An antibody against this site on a Leptospira STAS domain protein has to deal with several kinds of chemistry at once. Greasy leucine, isoleucine and valine side chains lie near a histidine, exposed backbone and a lysine-rich stretch. Covering the greasy parts can pay, but any polar group buried along the way needs a replacement for the water it loses.

The target sequence: MEYIRKYSYFEIRKKTKAVEIEPLVAEVNDQVLNELNSVLAMAFYETNRHVKLEISKFDTLPFTVIEKLIKYALDLREKNRVLILSKPKPPIRKYIKTFSLEELILIL

The starting antibody Fv: VH: EVQLVQSGAEVKKPGASVKVSCKASGYTFTKYAIHWVRQAPGQGLEWIGGIFPFVNRKYYRRKFQGRVTMTADTSTSTVYMELSSLRSEDTAVYYCARTGGPLGTLVSGFGYWGQGTLVTVSS VL: DVQVTQSPSSLSASVGDRVTITCRSSQSVTESDGDNDLSWYLHKPGKAPQLLIYDASKRASGVPDRFSGSGSGTDFTLTISSLQPEDFATYYCLQDYEYPYTFGQGTKVEIK

Structure prediction before any mutation:
Amino acid sequence: MEYIRKYSYFEIRKKTKAVEIEPLVAEVNDQVLNELNSVLAMAFYETNRHVKLEISKFDTLPFTVIEKLIKYALDLREKNRVLILSKPKPPIRKYIKTFSLEELILIL
Amino acid sequence: EVQLVQSGAEVKKPGASVKVSCKASGYTFTKYAIHWVRQAPGQGLEWIGGIFPFVNRKYYRRKFQGRVTMTADTSTSTVYMELSSLRSEDTAVYYCARTGGPLGTLVSGFGYWGQGTLVTVSS
Amino acid sequence: DVQVTQSPSSLSASVGDRVTITCRSSQSVTESDGDNDLSWYLHKPGKAPQLLIYDASKRASGVPDRFSGSGSGTDFTLTISSLQPEDFATYYCLQDYEYPYTFGQGTKVEIK
Repeated sequence: MEYIRKYSYFEIRKKTKAVEIEPLVAEVNDQVLNELNSVLAMAFYETNRHVKLEISKFDTLPFTVIEKLIKYALDLREKNRVLILSKPKPPIRKYIKTFSLEELILIL
Repeated sequence: EVQLVQSGAEVKKPGASVKVSCKASGYTFTKYAIHWVRQAPGQGLEWIGGIFPFVNRKYYRRKFQGRVTMTADTSTSTVYMELSSLRSEDTAVYYCARTGGPLGTLVSGFGYWGQGTLVTVSS
Repeated sequence: DVQVTQSPSSLSASVGDRVTITCRSSQSVTESDGDNDLSWYLHKPGKAPQLLIYDASKRASGVPDRFSGSGSGTDFTLTISSLQPEDFATYYCLQDYEYPYTFGQGTKVEIK
């Protein structure tokens, strides 16, 4: 073994460059959000790596998720670590630019 | 188009410090790590450390820990490597190198290199 | 630390020859998704190293197709299918799986 996946809604890859988090679902309900919080906490406390969240499956993100990601990015930055959001669809990319998040969060 | 241009050759006495610059152009400076590699005469390539300019995150090989400092100046797209308490065995060509792609992308390793800076340490 | 050993340390060859160089790491440098954190470089005196192969098998942009890489885990090979005059150089592999990043000791390819 082995790849025992601990999470129902996310695939986790701990790579030298970053902890990579891939959502397996296209929308964030309460169960997905609770698990996201657990995954982000694991990445923060159990590694000293940058954190990459792949967001290509989402058409939109709830404001509560955006707010959590901003707070998470600030916490990472205090430790000289980066939150990376990769492959945002155009609506999310436009939101990122509108609120000038590119200086806090690395967008790929 | 990606270029890394390093500062010129240096001659130093043992115990001194040297600060080598590496000016980057042709890409988004903060999205890529810059690493430093040296080659002493008759030796192979040796990784010294690296820096990720988006945040103040640095990685140093243990033998250089305490003697090396890497910094980045985003306003000039320049990284610096300072090596202190120089010894004759620090005589080498020092290279800066950029990762092949931004964090978490296809190209591992070092895709672009500076021209090298000869540092000579002699008594 | 991951140790990386190249073989051979040097070789003599003629233009047109097929050349193989091996790189062996002391532990696997394969990520959980199958990516191999091993790259190959060409280095000539007085010039900067040049990336040839990344992720063990992928050619860097602008690198001729006579260069190919293969392998996974701990065993990796660089192949030059038909040596050209510009290929006489020292070749290095690099693991960037874990810190400290480490190069192999080099393989010098000389003209016969």

All structures and outcomes here were computed, and none was checked by experiment. Residues are numbered sequentially along each chain, not by an antibody scheme.

At the start, heavy-chain CDR-H2 lay against target V82, the loop around N80 and the stretch from L104 to L106, while CDR-H3 reached target H50, I84 and L108. The light chain faced target K15, T16 and K17. Each variant was built on and compared with the working design, meaning the best one so far.

The light-chain change D37Y, in CDR-L1, was predicted to reduce affinity sharply. The aspartate had only grazed target T16 and K17, and with tyrosine there the antibody could not be placed reliably on the target. Such faint starting contacts did not explain so large a loss, and the change was set aside.

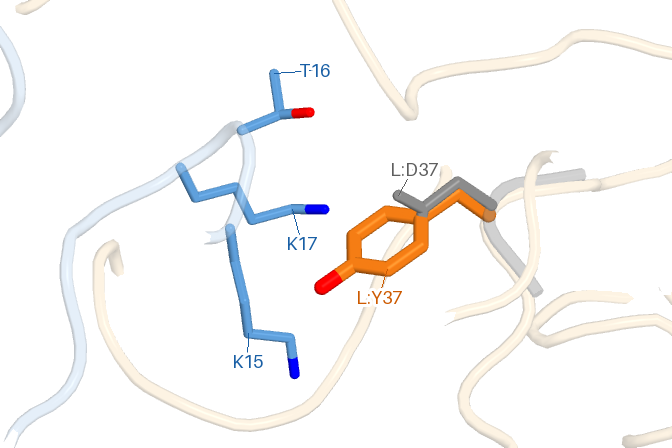
Light-chain D37Y laid onto the earlier pose, with the old side chain in gray, the new one in orange, and target K15, T16 and K17 in blue. Here and below, any dashes link polar atoms that lie close in one sampled model; a bond that most other predictions lack is treated as absent in the text.

The variant pairing light-chain D96S and E98P, in CDR-L3, came out as strongly affinity-lowering in the prediction. D96 had brushed target K17, E98 had no lasting contact, and the variant gave no dependable complex. Removing negative charge near a lysine may have hurt, or proline may have distorted the loop, but the effects could not be separated.

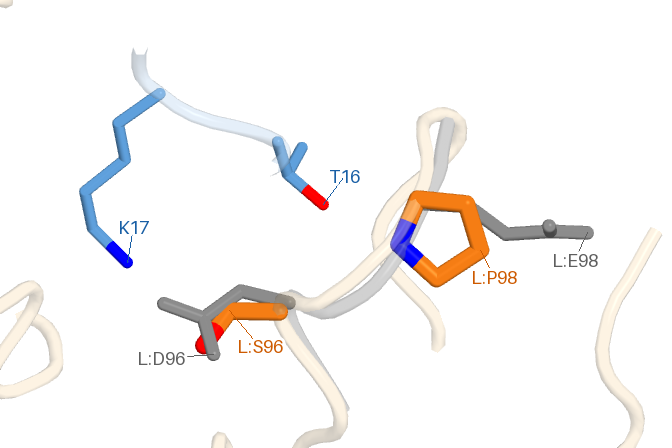
Light-chain D96S and E98P laid onto the earlier pose, beside target T16 and K17.

All told, the heavy-chain F54L variant was predicted to bind far more weakly. This CDR-H2 phenylalanine had rested against target V82, L104, I105 and L106, with a backbone hydrogen bond to R77. Leucine left the binding mode uncertain. It is hydrophobic too, so the loss suggested that this patch needed the breadth of a flat ring.

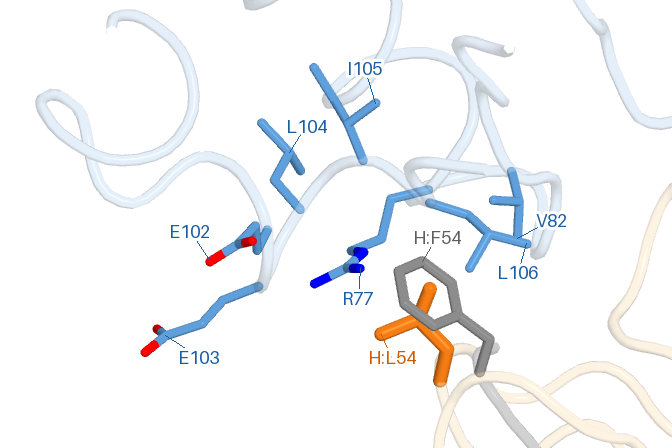
Heavy-chain F54L with target R77, V82 and E102 through L106.

Here heavy-chain N56H and R57I, both in CDR-H2, together lowered predicted binding. R57 had hydrogen-bonded to the backbone of target N48 and leaned on N80, which N56 scarcely reached. No trustworthy pose emerged for the pair. Isoleucine cannot supply arginine's side-chain hydrogen bond, a plausible cost, although the histidine may have contributed.

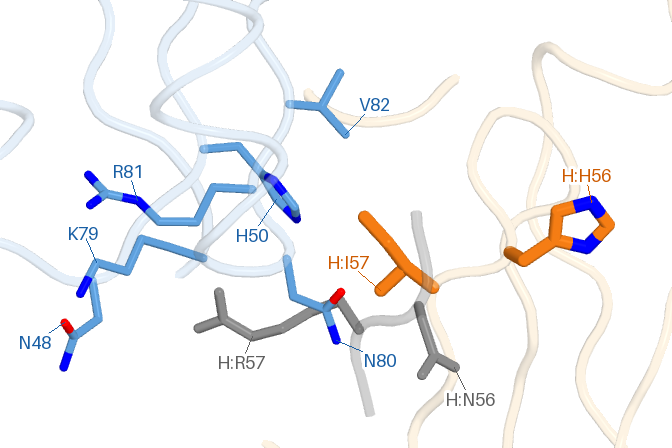
Heavy-chain N56H and R57I near target N48, H50 and N80.

The heavy-chain F52E variant gained a great deal of predicted affinity and became the working design. In CDR-H2, phenylalanine had packed against target V82, whereas glutamate hydrogen-bonded to target H50. Heavy-chain V55 also gained a backbone hydrogen bond to target N80, while heavy-chain L103 lost its packing on target I84 and heavy-chain G104 its bond to target K52. A carboxylate is a natural partner for histidine, and the new polar pairings apparently outweighed what was given up.

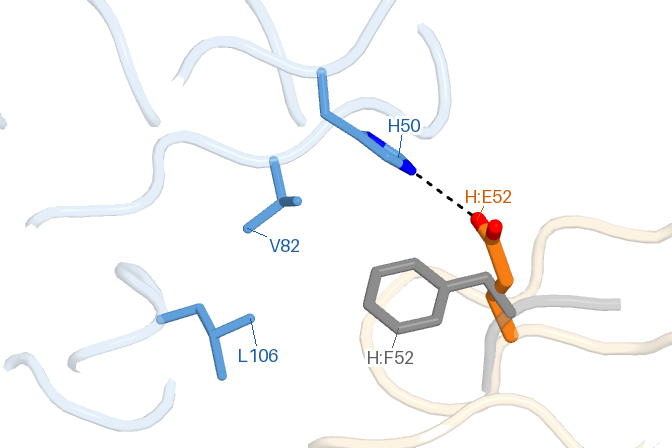
Heavy-chain F52E with target H50, V82 and L106.

For light-chain D33Y with Y97E, the computed effect on binding was unfavorable. In CDR-L1, D33 had formed a salt bridge with target K15, and the tyrosine lay against target R13 instead. In CDR-L3, E97 still hydrogen-bonded to target T16 but lacked the old ring's packing. Light-chain D35 picked up a salt bridge to K15, yet heavy-chain F54 and R57 both lost contacts, so the cost may have been spread across the interface.

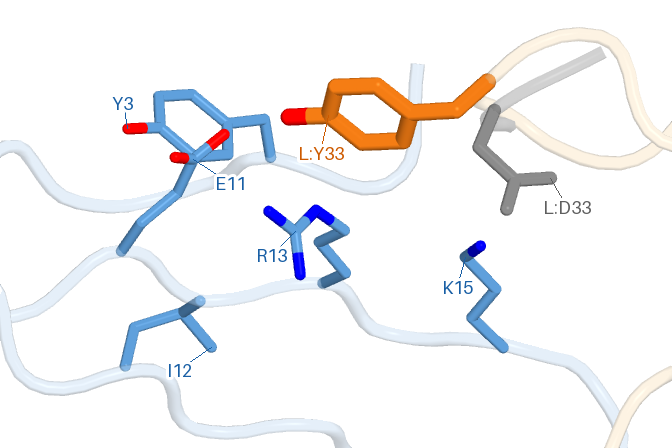
Light-chain D33Y near target E11, R13 and K15.

Heavy-chain V55H was predicted to reduce affinity. The CDR-H2 valine had nestled against target R77, N80 and V82 and made a backbone hydrogen bond to N80. Histidine touched R81 and V82 without that bond, and neighboring heavy-chain F54 lost its backbone bond to R77. The larger ring probably nudged the loop out of position.

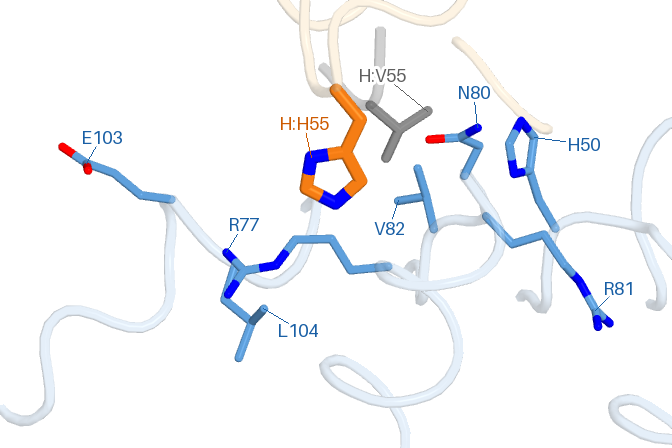
Heavy-chain V55H among target R77, N80, R81 and V82.

The variant combining heavy-chain L103I and light-chain D37Y was modelled as affinity-enhancing, and both changes were carried forward. In CDR-H3, leucine had by now only skimmed the target's hydrophobic residues, while isoleucine settled on target L106. The tyrosine packed against target T16 and K17, and light-chain Y101 gained a hydrogen bond to K17, though light-chain E31 lost its bond to T16 and D33 its packing on K15.

D37Y alone had fared very badly in the starting design. Its effect may have depended on heavy-chain E52 or I103, or the isoleucine may have made up for it. Neither change was tried singly in this background, so the credit belonged to the pair.

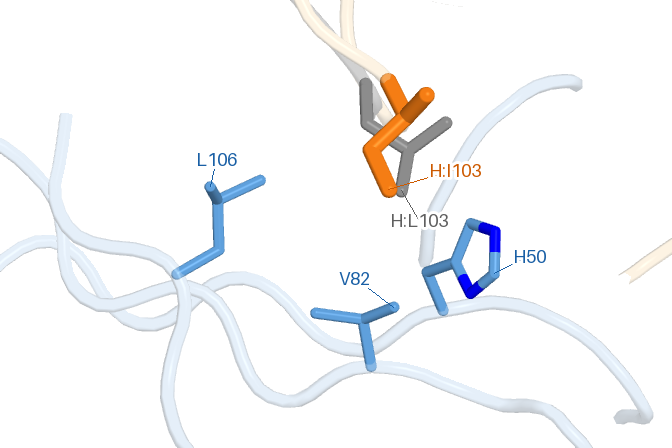
Heavy-chain L103I with target H50, V82 and L106.

Here heavy-chain V55K lowered predicted binding steeply. Valine had fitted against target N80, R81 and V82. Lysine kept V82 and reached the backbone of target E103, but brought its positive charge close to target R77, and the loop's backbone bonds to N80 and R77 disappeared. As with histidine, a bigger side chain seemed to unseat the loop, with repulsion a likely added penalty.

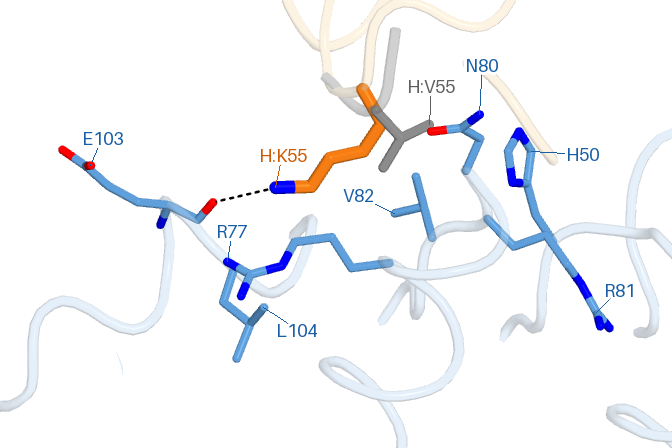
Heavy-chain V55K near target R77, N80, V82 and E103.

The variant with heavy-chain Y59F and G104Y lost much of its predicted affinity. Position 59, in CDR-H2, gave up a faint contact with target H50. In CDR-H3, tyrosine pressed on target K17, K52, I84 and L108 where glycine had made only glancing contacts, but heavy-chain V55 lost its hold on target N80's hydrogen bond and on R81. Filling one space may have pried the antibody away elsewhere, though the missing Y59 hydroxyl could also have mattered.

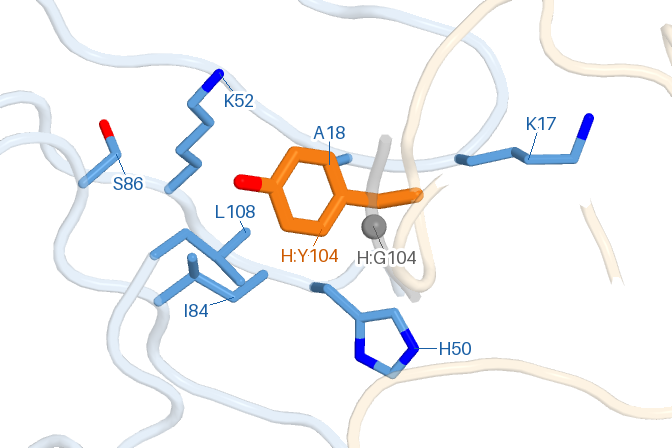
Heavy-chain G104Y with target K17, K52, I84 and L108.

Overall, the heavy-chain I103W variant was expected to bind much more weakly. Tryptophan kept isoleucine's contact with target L106 and added V82, but heavy-chain V55 came away from target R81 and light-chain Y37 from target K17. The bulky ring seemed to buy local packing at the expense of the wider fit.

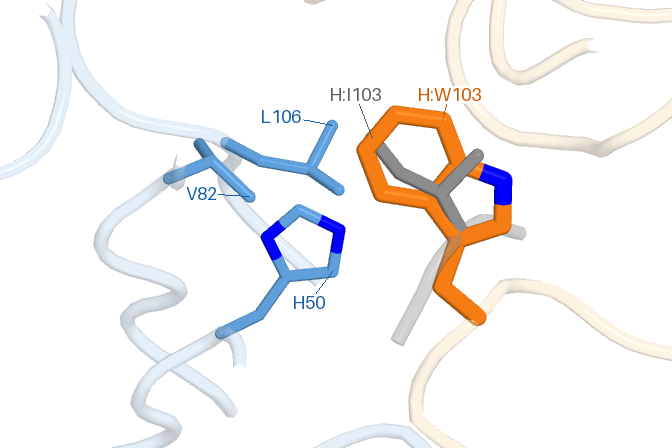
Heavy-chain I103W beside target H50, V82 and L106.

For heavy-chain I103N, the predicted effect on binding was strongly unfavorable. Asparagine merely brushed target I84, L106 and L108, giving up isoleucine's packing on L106, although heavy-chain E52 gained packing against target H50. A polar amide is a poor match for a greasy surface. Taken with tryptophan, this suggested that the position needed both hydrophobicity and moderate size.

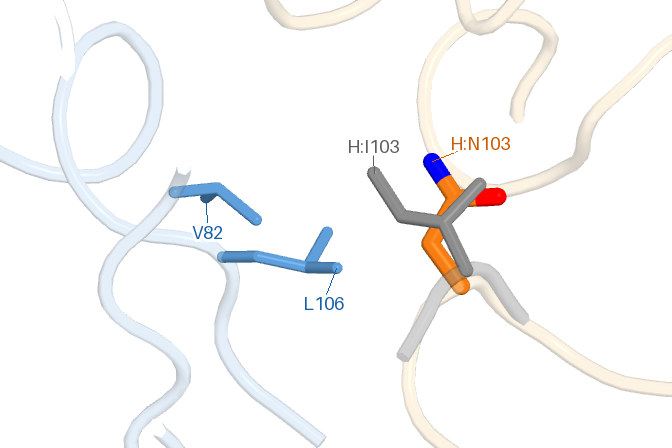
Heavy-chain I103N beside target V82 and L106.

Heavy-chain F54W was computed to reduce affinity greatly. Tryptophan still covered target E103 through L106 and lay against R77, but lost phenylalanine's contact with V82 and the backbone bond to R77. Farther away, heavy-chain K31 lost its bond to the backbone of target I107, and heavy-chain V55 and light-chain Y37 shed packing. Being aromatic was evidently not enough, and the larger ring probably shifted the whole antibody.

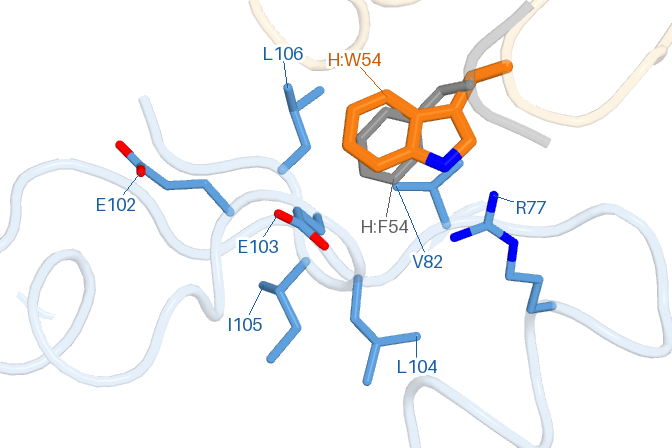
Heavy-chain F54W with target R77, V82 and E102 through L106.

The variant carrying light-chain D96Y and Y101F came out as affinity-lowering in the prediction. Both positions sat in CDR-L3 and had hydrogen-bonded to target K17. The backbone bond at 96 survived, whereas F101, lacking a hydroxyl, hardly reached the lysine. That lost bond was a plausible cause, as was the removal of a negative charge near K17.

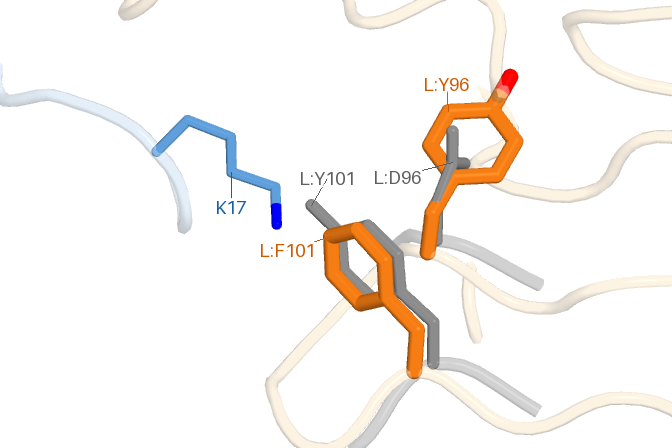
Light-chain D96Y and Y101F around target K17.

All told, the heavy-chain L106S variant was predicted to bind more strongly, and it became the working design. This CDR-H3 leucine had made no persistent contact with the target, and serine only grazed target K15. Heavy-chain I103, however, gained packing on target V82. The direct contacts explained little, but a smaller, polar residue may have let the loop settle better.

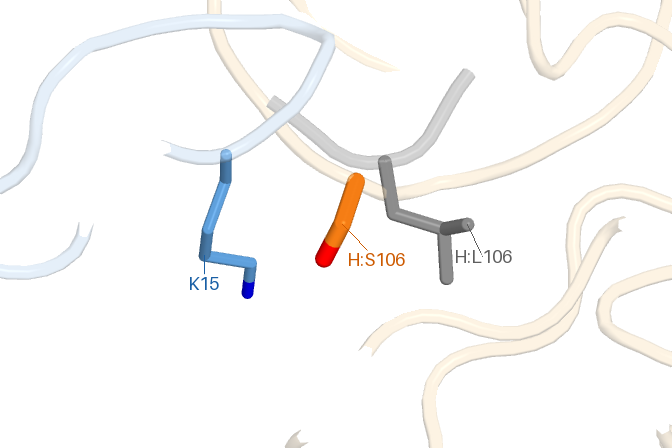
Heavy-chain L106S near target K15.

Here heavy-chain E52A lowered predicted binding by a wide margin. Glutamate had both hydrogen-bonded to and rested against target H50, and with alanine no convincing complex formed. Since a large hydrophobic residue and a small one each did much worse than glutamate, the earlier gain probably came from pairing with the histidine and not simply from removing bulk.

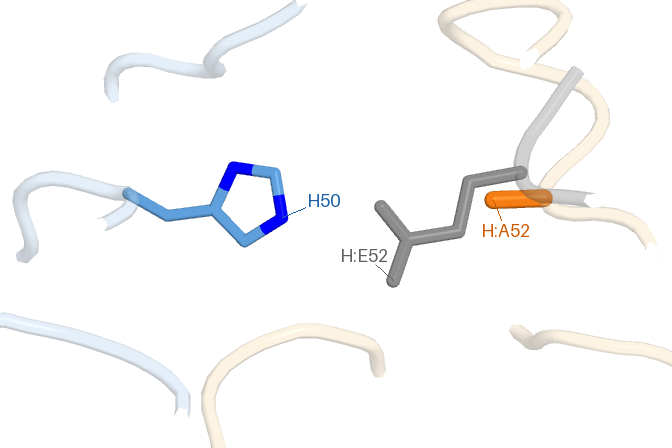
Heavy-chain E52A beside target H50.

The heavy-chain F54Y variant lost predicted affinity. Tyrosine made hydrogen bonds to the backbone of target E103, L104 and I105, but gave up phenylalanine's packing on R77, I105 and L106 and its backbone bond to R77. Heavy-chain I103 also slipped off target V82. The new bonds apparently did not repay the disturbed packing.

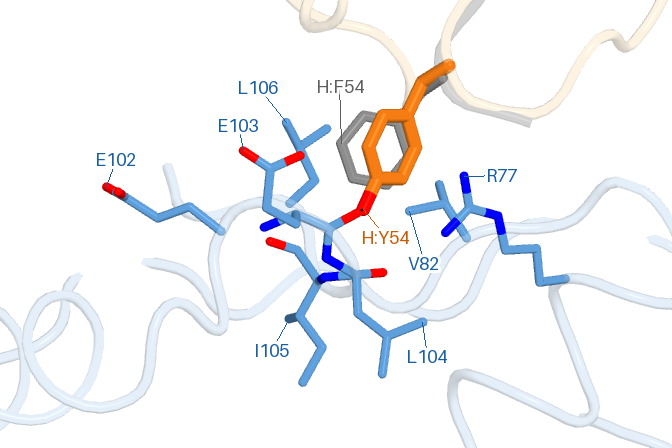
Heavy-chain F54Y with target R77, V82 and E102 through L106.

The best design overall carried heavy-chain F52E, L103I and L106S with light-chain D37Y. It was predicted to bind far better than the start, and its interface was modelled with confidence.

Its sequence: VH: EVQLVQSGAEVKKPGASVKVSCKASGYTFTKYAIHWVRQAPGQGLEWIGGIEPFVNRKYYRRKFQGRVTMTADTSTSTVYMELSSLRSEDTAVYYCARTGGPIGTSVSGFGYWGQGTLVTVSS VL: DVQVTQSPSSLSASVGDRVTITCRSSQSVTESDGDNYLSWYLHKPGKAPQLLIYDASKRASGVPDRFSGSGSGTDFTLTISSLQPEDFATYYCLQDYEYPYTFGQGTKVEIK

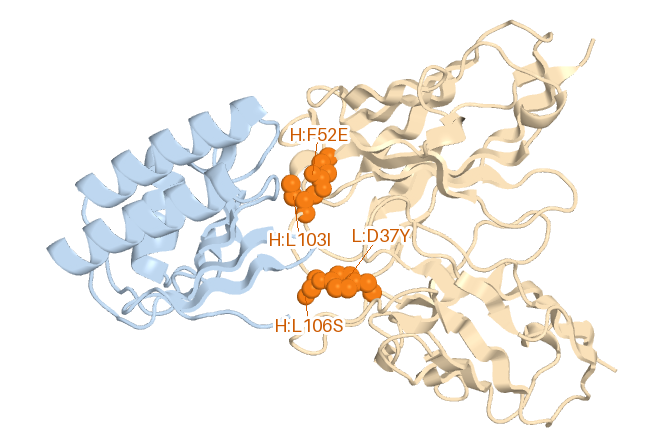
The whole final complex, with the target in pale blue, the antibody in pale orange and the side chains that differ from the start as orange spheres.

Against this target, the predictions favored closely sized hydrophobic side chains with specific polar partners around them. In CDR-H2, that meant glutamate at heavy-chain 52 for target H50, phenylalanine at 54 for target V82 and E103 through L106, and a compact valine at 55 beside target N80, with R57 reaching the backbone of target N48. In CDR-H3, the favored arrangement put isoleucine at heavy-chain 103 on target V82 and L106, with small residues at heavy-chain 104 and 106. Heavy-chain K31 and P102 met target I107 and L108, respectively, but were never varied.

On the light chain, the favored design offered D33 and D35 to target K15, and Y37, D96, Y97 and Y101 to target T16 and K17, though most of that evidence came from paired changes. The predictions disfavored stripping away these polar partners, putting positive charge beside target R77, shrinking or enlarging the ring at heavy-chain 54, and placing a bulky or polar residue at heavy-chain 55 or 103. Extra local contact tended not to help when it cost the backbone hydrogen bonds between CDR-H2 and target R77 and N80.